# Side-chain swaps in a minibinder for a Helicobacter CoA-binding protein

The starting design is a 67-residue minibinder that meets its target, a CoA-binding protein from Helicobacter, through two helices and their adjoining loops. All structures and binding effects described here are computed, not measured.

Target sequence: MQIQELLKISKNIAIIGLSPLPSKPSFQVASYLQTKGYKIFPIYPRGEEILGEKVYKDLDELQEEMDIFLIFRNGEKCYTITQEILSSFKPKVIWLQLGICNQEAKALAVQKGVMFVQDCCIKIEREKYECKKV

Starting binder: RSLEERLREAVRRVILAWYDEPTDVSGYSERELYRRAAGFLRAAEMLTPEDRAELRRLTREYKAEQQ

Modelled complex:
Amino acid sequence: MQIQELLKISKNIAIIGLSPLPSKPSFQVASYLQTKGYKIFPIYPRGEEILGEKVYKDLDELQEEMDIFLIFRNGEKCYTITQEILSSFKPKVIWLQLGICNQEAKALAVQKGVMFVQDCCIKIEREKYECKKV
Amino acid sequence: RSLEERLREAVRRVILAWYDEPTDVSGYSERELYRRAAGFLRAAEMLTPEDRAELRRLTREYKAEQQ
Repeated sequence: MQIQELLKISKNIAIIGLSPLPSKPSFQVASYLQTKGYKIFPIYPRGEEILGEKVYKDLDELQEEMDIFLIFRNGEKCYTITQEILSSFKPKVIWLQLGICNQEAKALAVQKGVMFVQDCCIKIEREKYECKKV
Repeated sequence: RSLEERLREAVRRVILAWYDEPTDVSGYSERELYRRAAGFLRAAEMLTPEDRAELRRLTREYKAEQQ
């Protein structure tokens, strides 16, 4: 599956490490995704609401299937996070943002038949495909 | 310091500022560090003016060395 097709058919995006601070890239990217019609599920250890959406303190609180798990956490933690996701979910993609890589997490996702994207900004990819429509 | 080490520090600094967590980039080659820096510049509006300027200088220097 191509990234463009993935973004067209996805609706539910869980965002791990979505900061409540408007100056952070995670907040800006999440806000952008909302303007494009995606439903955002913030996963963050504190607070009640981010960008008008309920904050989930852990993955076990999610009661819907996710198309995308978008991760704004350091690469060293991404293996454990990926294990946790794959233990309970089968998303279309696990997506590590710009500057974040983990080869062991990639190998695990591939083994489970889940697409894995790393070191890539979902906002840039979504913007790129919008421009091509014209 | 070498271009590689300057790139490494600049990339580490951006990751820390963006994600509030340090990341081990000691194993990245100079080419990988360049690729990360160029990637951050594609999202330049999320960089501070200082980081943007430094990443631009370092990536230009890297490209000059490749020619």

The binder's W18, Y19 and F40 rest against a largely nonpolar target surface formed by P25, F72, L98, G99 and I100. Around this patch, binder residues form salt bridges: D20 with target K24, E21 with R73 and K77, R36 with D119, and E45 with K123. Every swap below is in the binder and is applied to the current lead, the best design so far.

## 1. A17S/R36I

Introducing A17S/R36I is predicted to raise binding, and this design becomes the current lead. In helix 1, S17 keeps alanine's backbone hydrogen bond to target K24. In helix 2, I36 gives up arginine's salt bridge to target D119 and only grazes G99 and D119. The bridge therefore seems dispensable, but the contacts do not explain the gain, and neither swap can be credited alone.

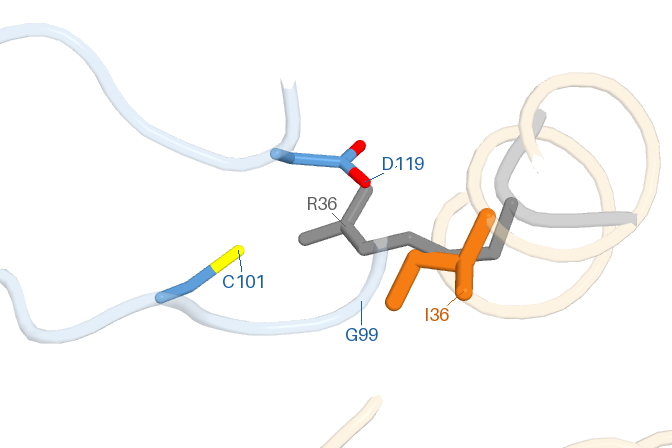
R36I near target G99, C101 and D119, with the old side chain gray, the new one orange and target residues blue. Only one of the repeated predictions is pictured each time, with dashes for its possible hydrogen bonds; the discussion ignores those that don't recur across predictions.

## 2. F40Y

The binder bearing F40Y is predicted to engage the target far less tightly than the current lead. F40, in helix 2, lies against target L98 and G99, whereas the tyrosine variant cannot be placed reliably. This snug, nonpolar site may have no room for an added hydroxyl.

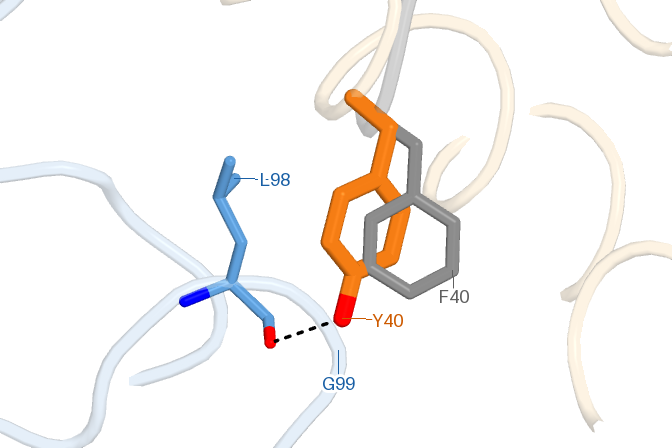
F40Y beside target L98 and G99.

## 3. R42L/E45H

With R42L/E45H, computed binding comes out much weaker. Position 42, in helix 2, brushes target I124 as either residue. In the following loop, E45 pairs with target K123, while the mostly neutral histidine scarcely reaches it. The lost salt bridge is a plausible cause, although the leucine may contribute.

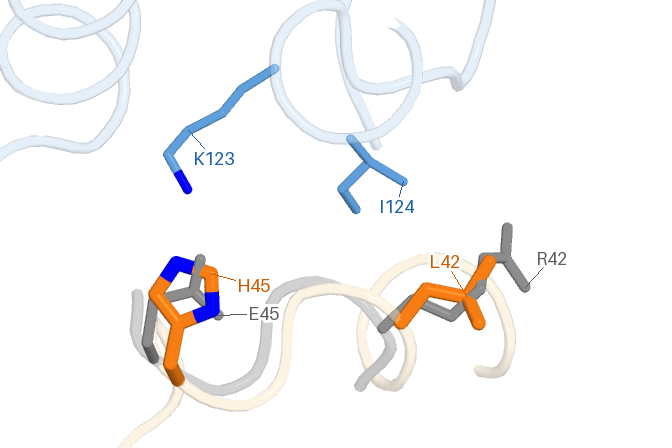
R42L/E45H with target K123 and I124.

## 4. R35F/F40Y

Introducing R35F/F40Y lowers predicted binding sharply and leaves the binder's placement uncertain. In the current lead, R35 of helix 2 forms a salt bridge with target D119, which phenylalanine cannot replace. Because F40Y is already costly alone, the effect of R35F remains unknown.

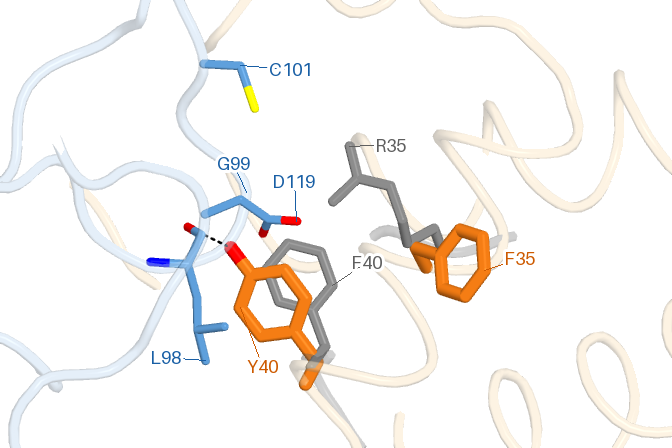
R35F/F40Y near target L98, G99, C101 and D119.

## 5. D24H

The binder bearing D24H is expected to hold the target much less tightly. Loop residue D24 makes a backbone hydrogen bond to target E76, despite their like charges. Histidine removes the repulsion but retains only slight contact. Aspartate may help shape the binder's loop, a role these contacts would not reveal.

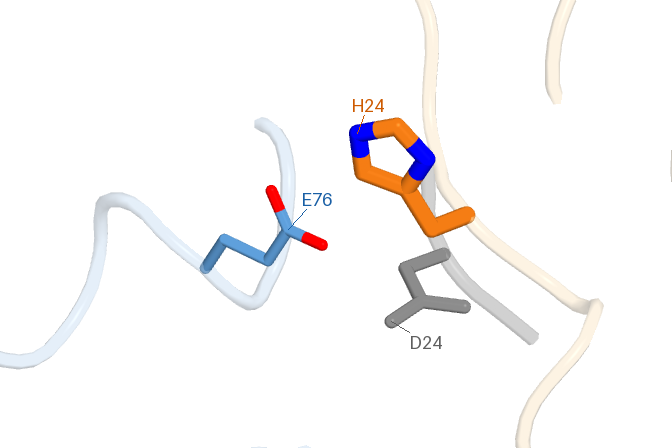
D24H next to target E76.

## 6. W18M/G39I

With W18M/G39I, modelled binding is far weaker, and no dependable complex emerges. W18, in helix 1, covers target P25 and L98 with a broad ring that methionine cannot mimic. G39, in helix 2, just reaches L98, so isoleucine could crowd that spot. Either swap could be responsible.

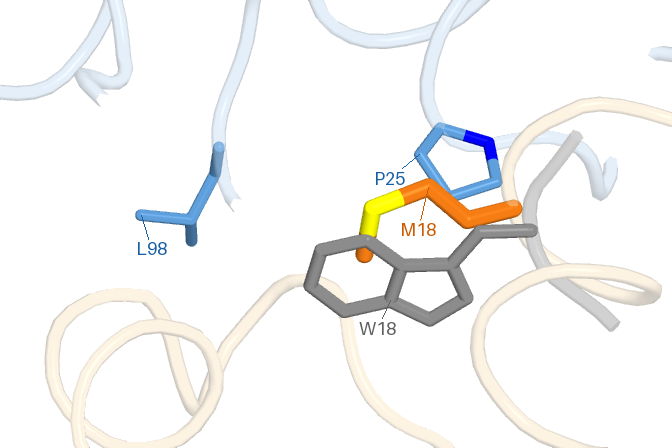
W18M with target P25 and L98.

## 7. A43N/M46F

Introducing A43N/M46F is predicted to reduce binding greatly, with no trustworthy placement. A43, in helix 2, lightly touches target L98 and I124, and loop residue M46 lies on P25 and V29. A polar amide beside nonpolar residues, or a rigid ring replacing a flexible chain, could each spoil the fit.

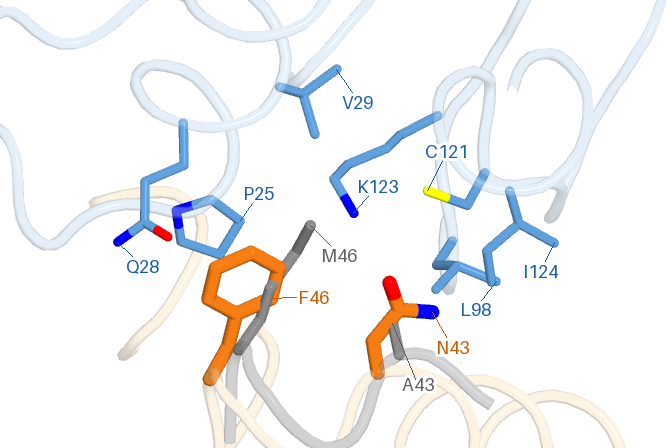
A43N/M46F amid target residues including P25, V29, L98 and I124.

## 8. I15V/M46Q

The binder bearing I15V/M46Q engages the target far more weakly in the prediction, and its position is unresolved. Valine shortens I15, a helix 1 residue at the edge of target G99. Glutamine offers a polar group where M46 meets target P25 and V29. Both reduce nonpolar surface, but their effects cannot be separated.

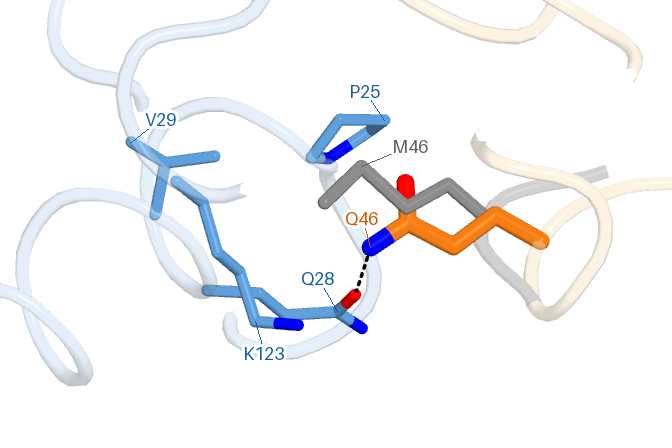
M46Q near target P25, Q28, V29 and K123.

## 9. E21Q/P22I

With E21Q/P22I, predicted binding comes out stronger, and both loop swaps pass into a new current lead. Q21 relinquishes glutamate's salt bridges to target R73 and K77 and settles against Y44, P45 and R73. Where P22 made a backbone hydrogen bond to target N74, I22 nestles against F72, R73, N74 and I100.

Nearby, binder L16 and W18 gain backbone hydrogen bonds to target K24 and S26, respectively, and Y19 reaches S26, while D24 loses its bond to E76. The loop appears to reseat itself, trading charge pairs for closer packing, though the gain belongs to the swaps jointly.

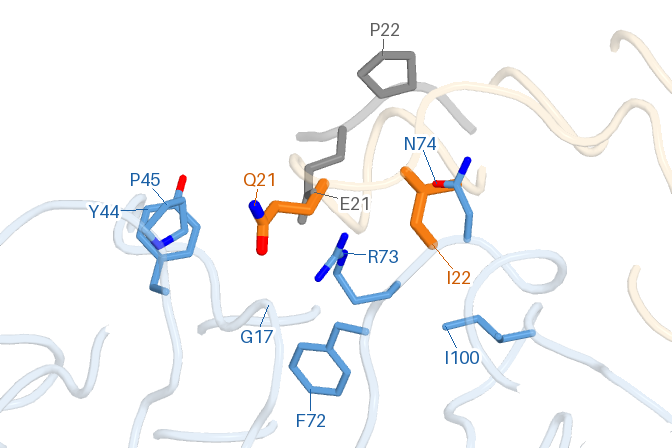
E21Q/P22I among target residues including Y44, P45, F72, R73, N74 and I100, with the old binder laid onto the new pose.

## 10. F40W

Introducing F40W lowers computed binding substantially. Tryptophan still lies on target L98 and G99, and binder A43 even gains packing against target I124, so the contacts alone do not account for the loss. Together with F40Y, the result suggests a site unsuited to rings larger or more polar than phenylalanine's.

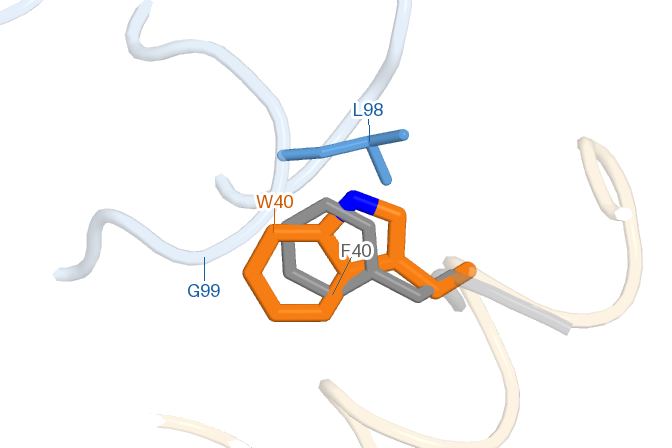
F40W against target L98 and G99.

## 11. R42Q

The binder bearing R42Q is predicted to engage the target more tightly and becomes the current lead. Glutamine, like arginine, only skims target I124, so no new contact explains the improvement. Removing positive charge in the vicinity of target K123 might help. Leucine also removed that charge, but was tested only alongside E45H.

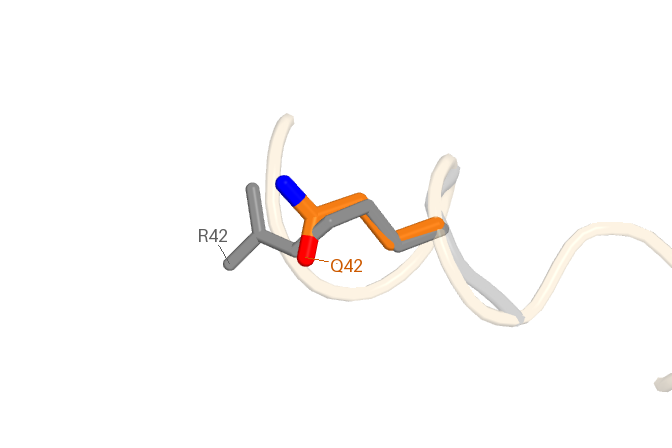
R42Q, with no target residue close enough to be drawn.

## 12. D24H

With D24H, now in the reseated loop, modelled binding is again far weaker, and the complex is poorly defined. Here D24 sits near target E76 without the earlier hydrogen bond, so losing that bond cannot explain both results. A role in loop shape remains possible.

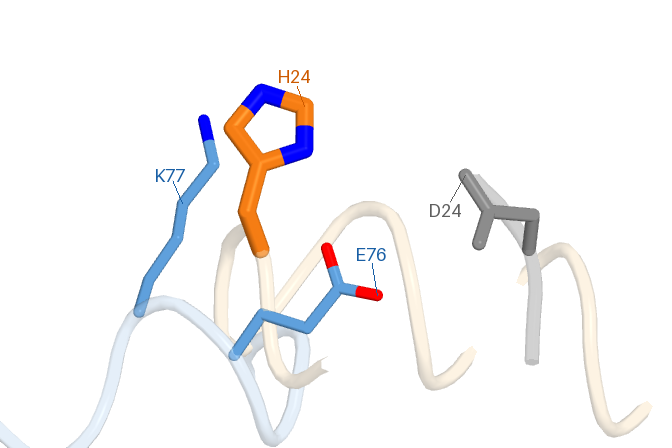
D24H near target E76 and K77, with the variant laid onto the earlier design's pose.

## 13. Q21R

Introducing Q21R is expected to lower binding. Arginine keeps glutamine's contacts with target Y44, P45 and R73 and adds G17, but it brings a positive charge close to R73. Repulsion probably outweighs the extra packing.

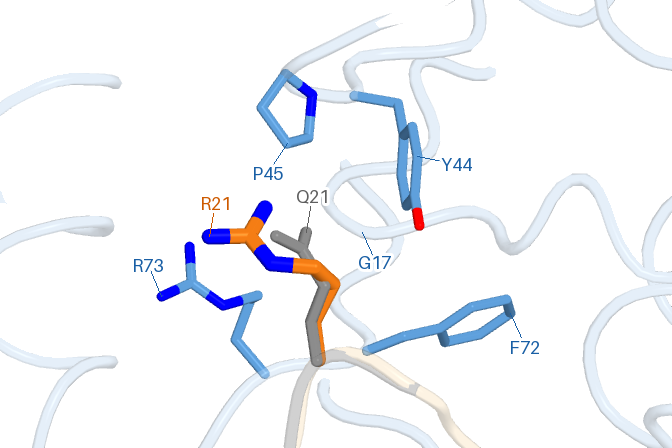
Q21R with target G17, Y44, P45, F72 and R73.

## 14. Y19M/I22Y

The binder bearing Y19M/I22Y is predicted to bind far less tightly and has no reliable placement. Loop residue Y19 contacts target S26, F72, Q97 and I100 and hydrogen-bonds to the L98 backbone. Methionine has neither its ring nor its hydroxyl, while tyrosine may be too bulky for the space I22 fills beside target F72 and I100. The individual costs are unknown.

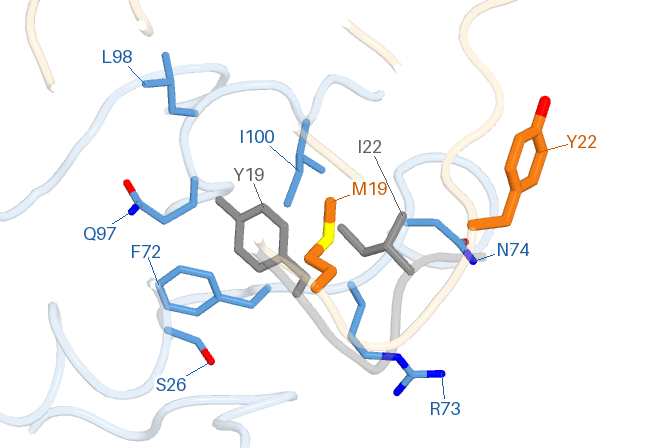
Y19M/I22Y among target residues including S26, F72, Q97, L98 and I100.

## 15. L16F

With L16F, computed binding comes out much weaker. This helix 1 position keeps its backbone hydrogen bond to target K24, leaving the drop unexplained by contacts. The larger ring might disturb the binder's own packing.

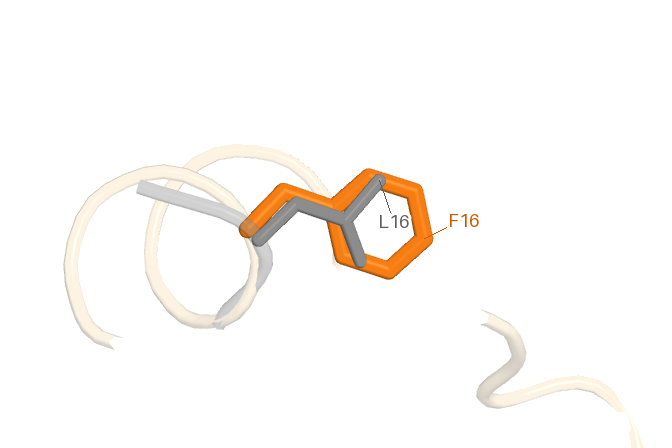
L16F, with no target residue near enough to be drawn.

## 16. I15V/D24H

Introducing I15V/D24H cuts predicted binding heavily, and the binder's position becomes uncertain. I15 now rests on target G99, a contact the shorter valine might loosen, and histidine again replaces the aspartate near target E76. Since D24H is very costly alone, little can be inferred about valine.

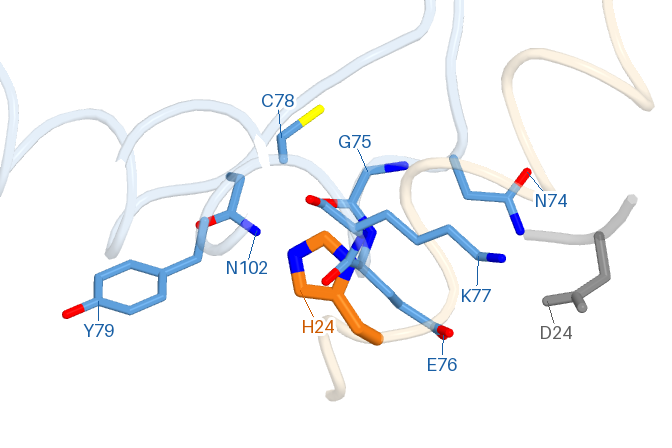
D24H near target residues including N74, E76 and K77, with the variant laid onto the earlier design's pose.

## What the target wants from a binder

The best design overall is design 11, carrying A17S/E21Q/P22I/R36I/R42Q. Its interface is modelled with confidence, and its predicted binding is far stronger than that of the starting design.

Final binder: RSLEERLREAVRRVILSWYDQITDVSGYSERELYRIAAGFLQAAEMLTPEDRAELRRLTREYKAEQQ

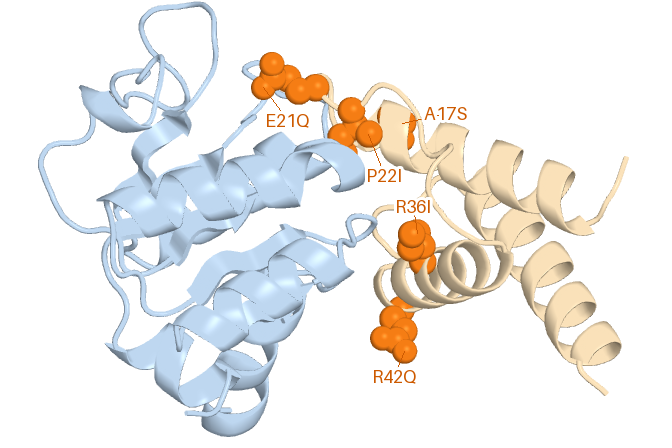
The final complex, with the target pale blue, the binder pale orange and side chains that differ from the start as orange spheres.

The predictions favor close nonpolar packing around target F72 and L98 to I100. The binder supplies aromatic rings at W18, Y19 and F40, with Y19 also bonding to the target backbone, and branched aliphatic chains at I15, I22 and I36. Polar contacts border this core: binder D20 hydrogen-bonds to target S19 and Y44, T23 to N74, and Y28 to the backbone of G99 and C101. Neutral glutamine is favored over arginine at binder positions 21 and 42.

The predictions argue against enlarging F40 or L16, placing positive charge beside target R73, and replacing D24 with histidine, despite its acidic neighbor on the target. Keeping binder W18, Y19, G39, A43, E45 and M46 is prudent, although each was changed only in combination. Salt bridges need individual judgment, since two of the improved designs each give up at least one.